User: The target is a DUF2750 domain-containing protein from Acinetobacter. Its site spans helices, a strand and adjoining loops.

Target: MDIEKLKAEFEKLKYVEEKLEHLNFDEHLGCYVEKNNGMPVGLAAWVNGAFYGFKQAKDQAVPEGFVLVDKHQLAQLMANMDSFGKKALGDDYVSFADIAEVLDEAQEQK

Starting 65-residue minibinder: SSKFSKEEAEELLNKFLSKFSPEERIAIIAIIEAYAESKKQGEKEKYVAVPKEALIRFKKILKRQ

A model of the two together, with the target as the first chain:
Amino acid sequence: MDIEKLKAEFEKLKYVEEKLEHLNFDEHLGCYVEKNNGMPVGLAAWVNGAFYGFKQAKDQAVPEGFVLVDKHQLAQLMANMDSFGKKALGDDYVSFADIAEVLDEAQEQK
Amino acid sequence: SSKFSKEEAEELLNKFLSKFSPEERIAIIAIIEAYAESKKQGEKEKYVAVPKEALIRFKKILKRQ
């Protein structure tokens, strides 16, 4: 996981962004510090806790080699493939949604 | 009950897949499996995990047309 990409994504969160004007990221410590004293205390400690939680959520929610896809977006991709399937199979075409439904129902049988 | 048997559904899918390379078939199958999983999850979950390389290849297949 690229820490720079993760940091950039974290810093775009609205409630994090508001706090960044008082903080720096210290490359040697690997954490946020207060601008006025360079210490990971106070507001910096709170943001570091949030960043740790953000990192853990990203690591645990998505297996390596996978991405999370919005279900409506996935349905749109399947609908686009239906158009291609009609080209390939003509009048014999059956939608991939119908195929997926049949395969899913067969798994429920014992 | 459904309008197709499992064997009929697999036969139709294989006929369609015969037009694609082995790598493209893997991607298409992975997307269909992700779609099936999304239906099992219902509306409780907004997202479903999809293999990254499969998604990339699937989008490339769609762009060819």

Model: All structures and binding effects here are computed predictions, not measurements. Mutations are in the binder; contact partners with three-letter names belong to the target unless marked otherwise. Each step starts from the best design so far.

User: Take serine 5 to arginine, tyrosine 47 to isoleucine and phenylalanine 58 to tyrosine. Tyrosine 47 touches Leu68, Val69 and Asp70; the phenylalanine, Leu77 and Met81. Would binding be weaker or stronger?

Model: Probably neither; predictions are roughly equal. Position 58 gains a hydrogen bond to Leu77's backbone while 47 loses Asp70, possibly offsetting it. The starting design stays.

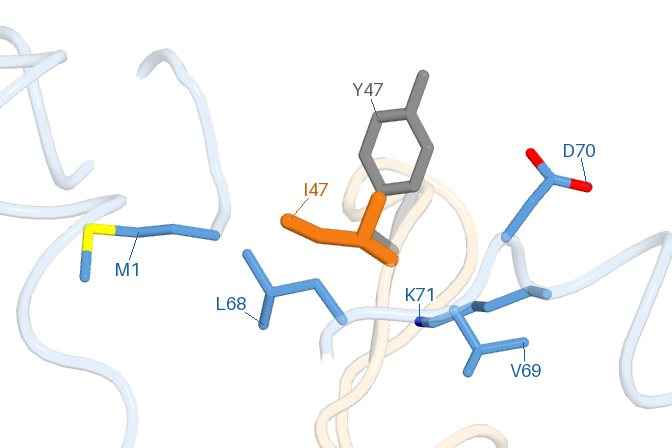
Tyrosine 47 to isoleucine near Leu68, Val69 and Asp70, with the old side chain gray, the new orange and target residues blue. In every panel, a dashed line is a polar contact in that particular model; a bond that most other predictions lack is treated as absent in the text.

User: If we introduce lysine 39 to arginine, alanine 49 to glutamate and glutamine 65 to leucine, should we expect improvement? The originals respectively graze Glu101, touch Phe66 and touch Phe84.

Model: Yes, improvement is expected, and all three carry forward. Arginine hydrogen-bonds to Ala97's backbone, glutamate meets Pro63, and leucine covers Met81 and Phe84. Added polar and hydrophobic contact could both contribute.

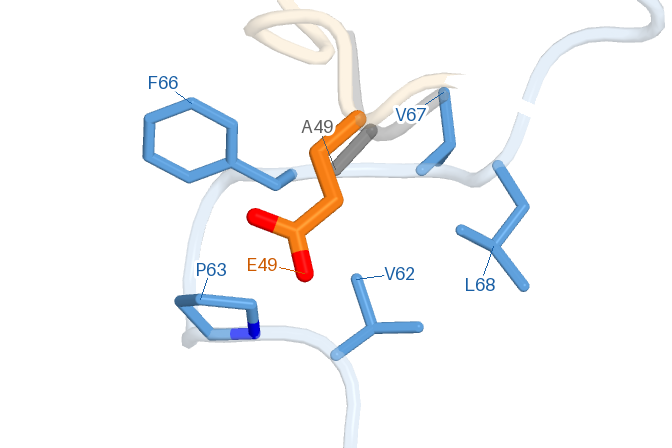
Alanine 49 to glutamate near Pro63 and Phe66.

User: Is isoleucine 28 to valine with lysine 52 to glutamine an upgrade? The isoleucine touches Met81; the lysine touches Val67 and pairs backbones with Gly65.

Model: No, a predicted sidegrade, so it is dropped. Valine hardly reaches Met81, apparently at little cost, and glutamine preserves lysine's contacts.

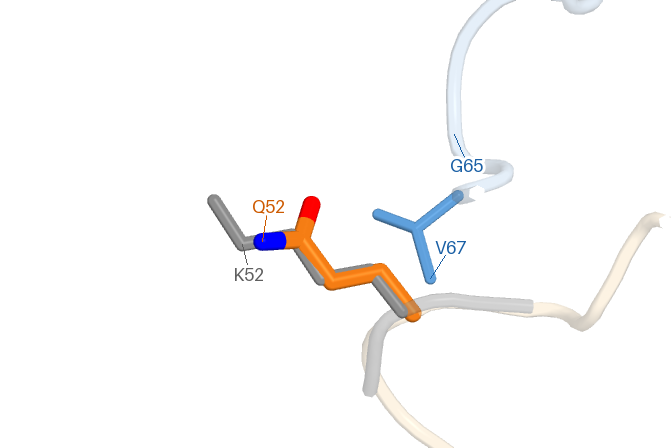
Lysine 52 to glutamine near Gly65 and Val67.

User: Does lysine 19 to phenylalanine with isoleucine 31 to methionine strengthen binding? The lysine, in the first helix, grazes Ala88; the isoleucine, in the second, grazes Leu74 and Met78.

Model: Yes, stronger binding is predicted, and both are kept. Phenylalanine lies against Phe84, Ala88 and Leu89, and methionine against Met78, probably burying more hydrophobic surface.

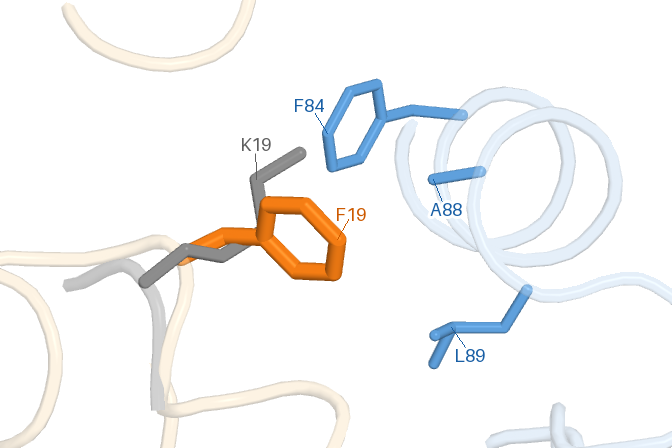
Lysine 19 to phenylalanine near Phe84, Ala88 and Leu89.

User: Does binding get worse or better with lysine 3 to alanine, alanine 34 to glutamine and leucine 62 to methionine? The first two skim Asp98 and Leu74 respectively; the leucine contacts Leu77, Asn80 and Met81.

Model: Worse, the predictions say. Binder positions 59 and 62 both lose Leu77, perhaps loosening the third helix, and position 3 has no stable contact.

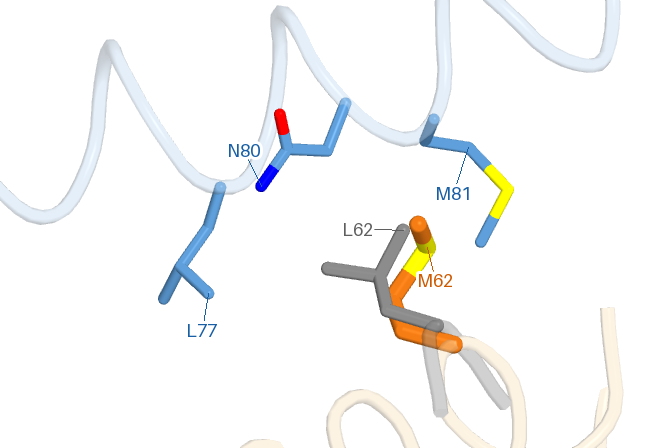
Leucine 62 to methionine near Leu77, Asn80 and Met81.

User: Can phenylalanine 19 to isoleucine, phenylalanine 20 to isoleucine and alanine 34 to leucine be regarded as beneficial? Both rings touch Phe84; the alanine skims Leu74.

Model: No, they are predicted to be highly detrimental. Position 19 loses Ala88 and Leu89, and 20 scarcely reaches Phe84. Isoleucines probably cannot cover this patch as rings do.

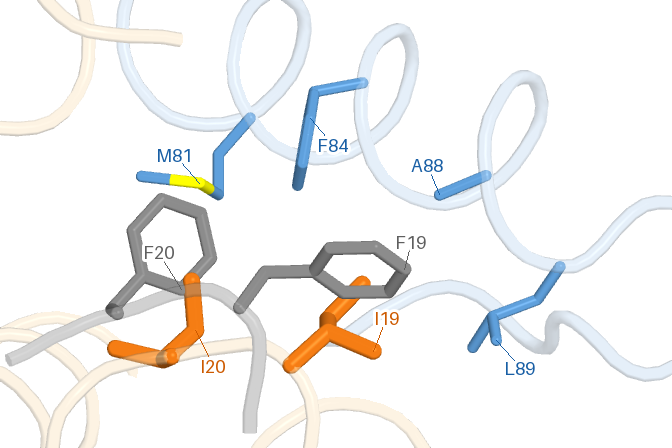
Phenylalanines 19 and 20 to isoleucine near Phe84, Ala88 and Leu89.

User: Would leucine 13 to proline, phenylalanine 20 to aspartate and lysine 40 to isoleucine weaken or strengthen binding? Their current partners are Ile99, Phe84 and, by hydrogen bond, Gln107.

Model: Far weaker binding is expected. Proline and aspartate make no lasting contact, and isoleucine rests on Asp104 without that hydrogen bond. Proline may disrupt the first helix, and aspartate suits a hydrophobic patch poorly.

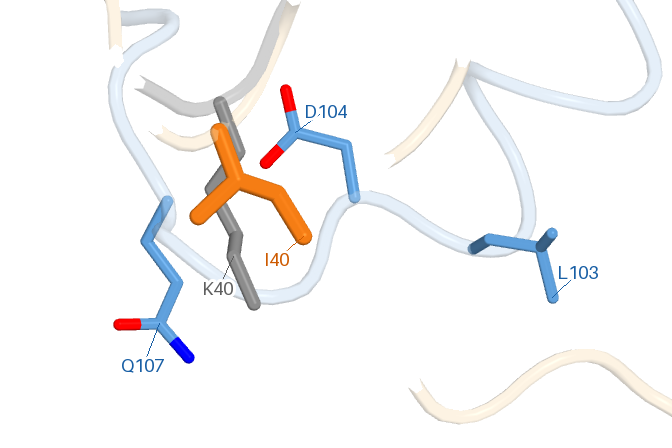
Lysine 40 to isoleucine near Asp104 and Gln107.

User: Should we expect improvement from phenylalanine 4 to tyrosine, phenylalanine 16 to isoleucine and lysine 52 to arginine? Position 4 touches Val94 and Asp98; 16 touches Met81, Phe84, Gly85, Leu89, Tyr93 and Phe96; 52 touches Gly65 and Val67.

Model: No, expect a decline. Positions 4 and 52 keep their partners, but isoleucine retains only Leu89 and Phe96, suggesting an underfilled pocket.

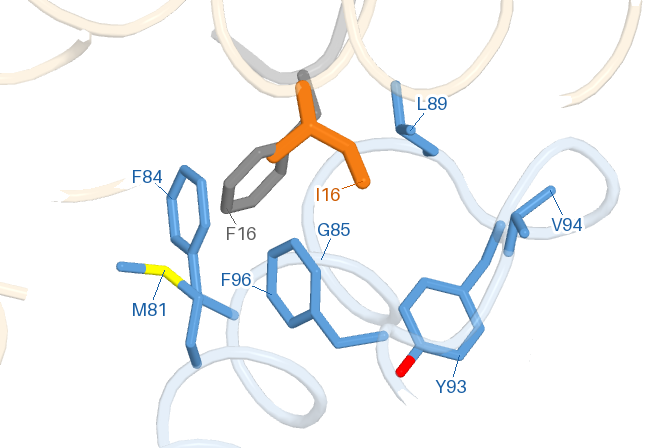
Phenylalanine 16 to isoleucine near Met81, Phe84, Leu89 and Phe96.

User: Are tyrosine 35 to leucine, arginine 39 to glutamate and leucine 55 to arginine an upgrade? The tyrosine spans Leu74, Ala75, Met78, Phe96 and Ala97; arginine 39 touches Ala97; leucine 55 skims Val67, Val69 and Leu77.

Model: No, a predicted downgrade. Position 35 loses Leu74 and Ala75, and 39 nearly loses Ala97. That seemingly outweighs the new arginine's contact with Val69 and hydrogen bond to Gln73.

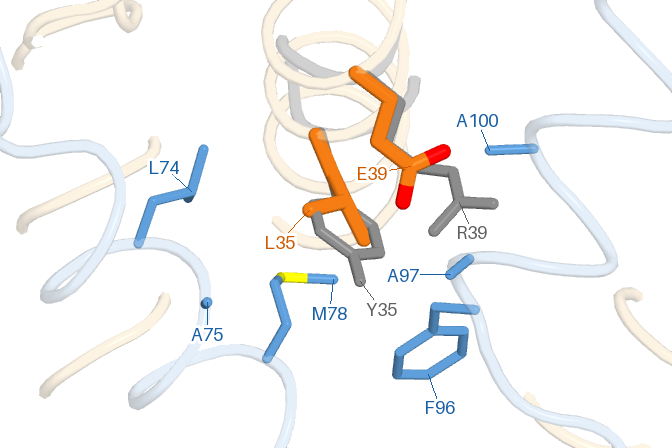
Tyrosine 35 to leucine and arginine 39 to glutamate near Leu74, Met78 and Ala97.

User: Do methionine 31 to tyrosine, glutamate 49 to tyrosine and valine 50 to methionine bring stronger binding? Position 31 touches Met78; 49, Pro63 and Phe66; 50, Val69 and Val67's backbone.

Model: No, predicted binding weakens sharply. Tyrosine 31 hydrogen-bonds to Leu74's backbone, tyrosine 49 trades Phe66 for Val62 and Leu68, and methionine keeps valine's contacts. The binder's Tyr35 loses Phe96, but the contacts do not explain so large a drop.

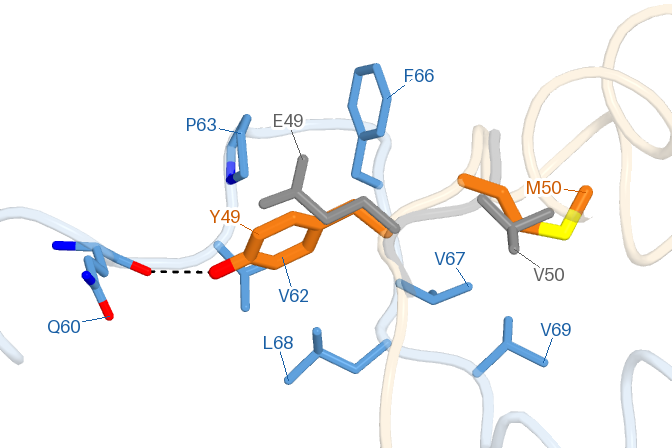
Glutamate 49 to tyrosine and valine 50 to methionine near Pro63, Phe66 and Val69.

User: Is binding worse or better with serine 2 to threonine, lysine 52 to isoleucine and lysine 59 to histidine? The serine hydrogen-bonds to Glu105; the lysines touch Val67 and Leu77 respectively.

Model: It is expected to be worse. Threonine touches Glu105 without hydrogen bonding, and the binder's Lys40 loses its bond to Gln107. These polar losses may be responsible, since 52 and 59 keep their partners.

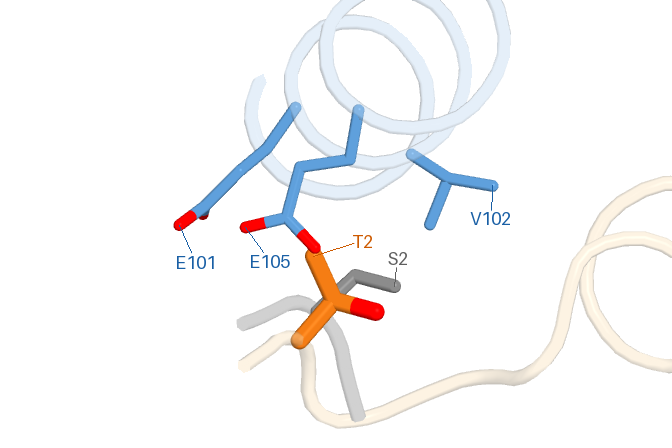
Serine 2 to threonine near Glu101, Val102 and Glu105.

User: Can serine 2 to glycine with tyrosine 35 to leucine count as beneficial? The serine holds Glu105, and the tyrosine reaches from Leu74 to Ala97.

Model: No, the pair is modelled as detrimental. Glycine lets go of the target, and leucine keeps only Met78 and Phe96. Either loss could matter.

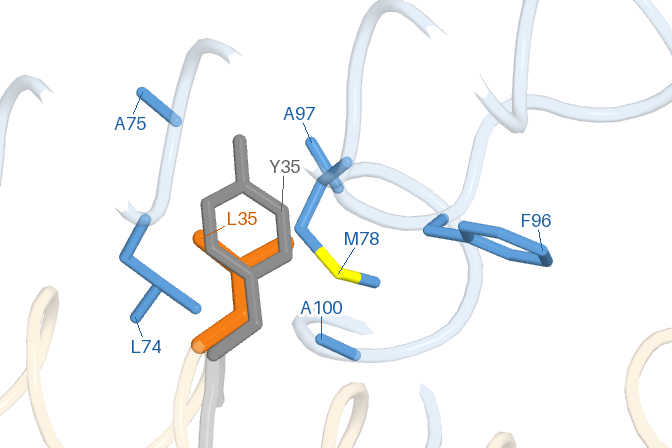
Tyrosine 35 to leucine near Leu74, Met78 and Phe96.

User: Would tyrosine 35 to glutamine, at that same patch, with glutamate 45 to glycine bind weaker or stronger? The glutamate's backbone hydrogen-bonds to Lys71.

Model: Weaker, by prediction. Glycine preserves that bond, but glutamine touches only Met78, which points to the missing ring.

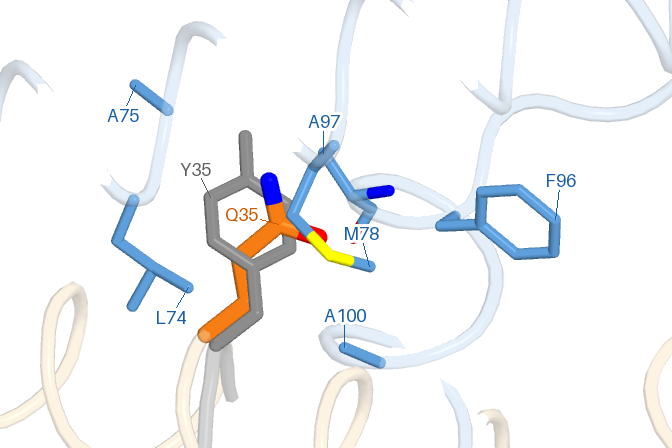
Tyrosine 35 to glutamine near Leu74, Met78 and Phe96.

User: With alanine 9 to isoleucine, alanine 34 to proline and tyrosine 47 to glutamate, should we expect improvement? Position 9 touches Val102; 34 skims Leu74; 47 touches Leu68, Val69 and Asp70.

Model: Yes, improvement is expected, and all three carry forward. Isoleucine reaches Val94, Ile99 and Val102, proline still skims Leu74, and glutamate loses Asp70. Hydrophobic filling at 9 is a plausible reason, though no mutation is isolated.

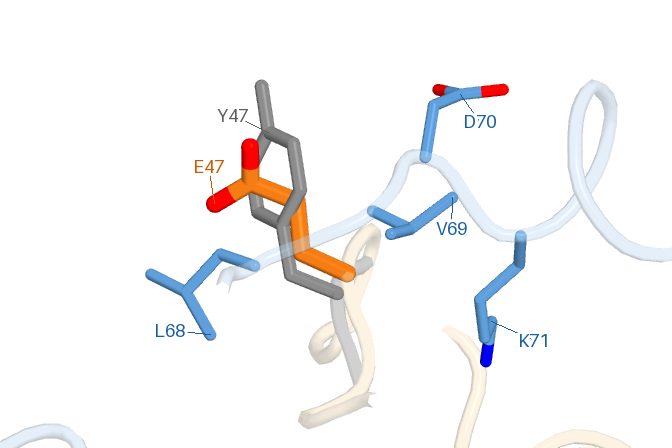
Tyrosine 47 to glutamate near Leu68, Val69 and Asp70.

User: Is tyrosine 35 to methionine with glutamate 47 to tyrosine an upgrade? Position 35 now touches Leu74, Met78 and Phe96; 47 touches Leu68 and Val69.

Model: No, a computed downgrade. Position 47 regains Asp70, while methionine trades Leu74 for Ala97. Losing the ring at 35 may hurt again, but the reversal at 47 could too.

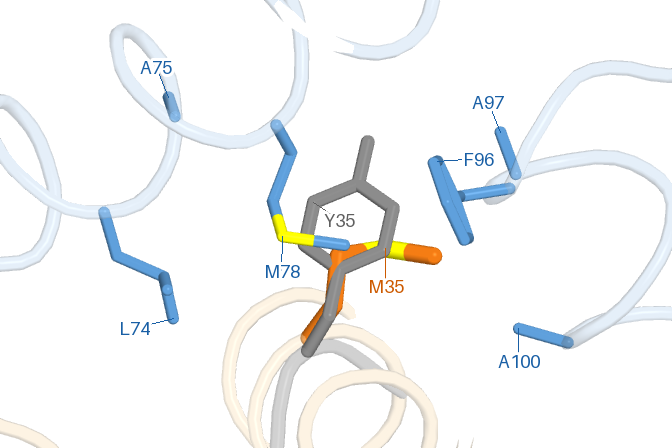
Tyrosine 35 to methionine near Leu74, Met78 and Ala97.

User: Do leucine 12 to valine, glutamate 47 to lysine and phenylalanine 58 to glutamate strengthen binding? Position 12 touches Asp92 and Val94; 47, Leu68 and Val69; 58, Leu77, Met78 and Met81.

Model: No, predicted binding weakens greatly. The binder cannot be placed reliably, so its new contacts are unknown. Burying a charge at 58 is a plausible cause.

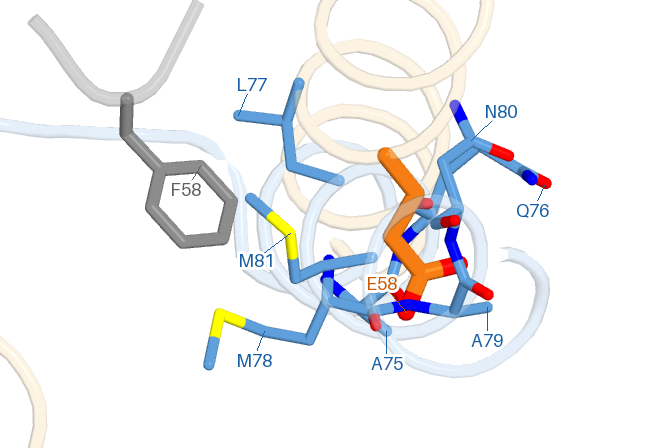
Phenylalanine 58 to glutamate, laid onto the earlier design's pose, near Leu77, Met78 and Met81.

User: Which design is best overall?

Model: The one combining steps 2, 4 and 14, predicted to be far better than the start: SSKFSKEEIEELLNKFLSFFSPEERIAIIAMIEPYAESRKQGEKEKEVEVPKEALIRFKKILKRL

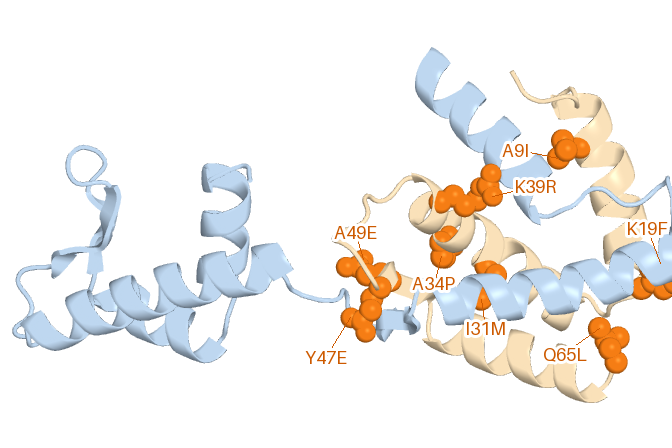
The final complex, with the target pale blue, the binder pale orange and changed side chains as orange spheres.

User: What does this target want from a binder?

Model: The predictions favor broad hydrophobic coverage of its helices. On the binder, that means aromatic rings at 16, 19 and 20 around the target's Phe84, tyrosine at 35 and phenylalanine at 58 around its Met78, and nonpolar side chains at 9, 31, 62 and 65.

Binder positions 46, 48, 50 and 52 pair backbones along the target's strand. At the rim, the binder's Ser2, Lys15, Arg39 and Lys40 make polar contacts with Glu105, Asp92, Glu101 and Gln107 respectively.

Because mutations come in groups, single-position preferences are inferences. Still, the predictions disfavor replacing those rings with smaller or charged residues, losing the hydrogen bonds at 2, enlarging 31, 49 and 50 together, or placing proline at 13, although it is tolerated at 34.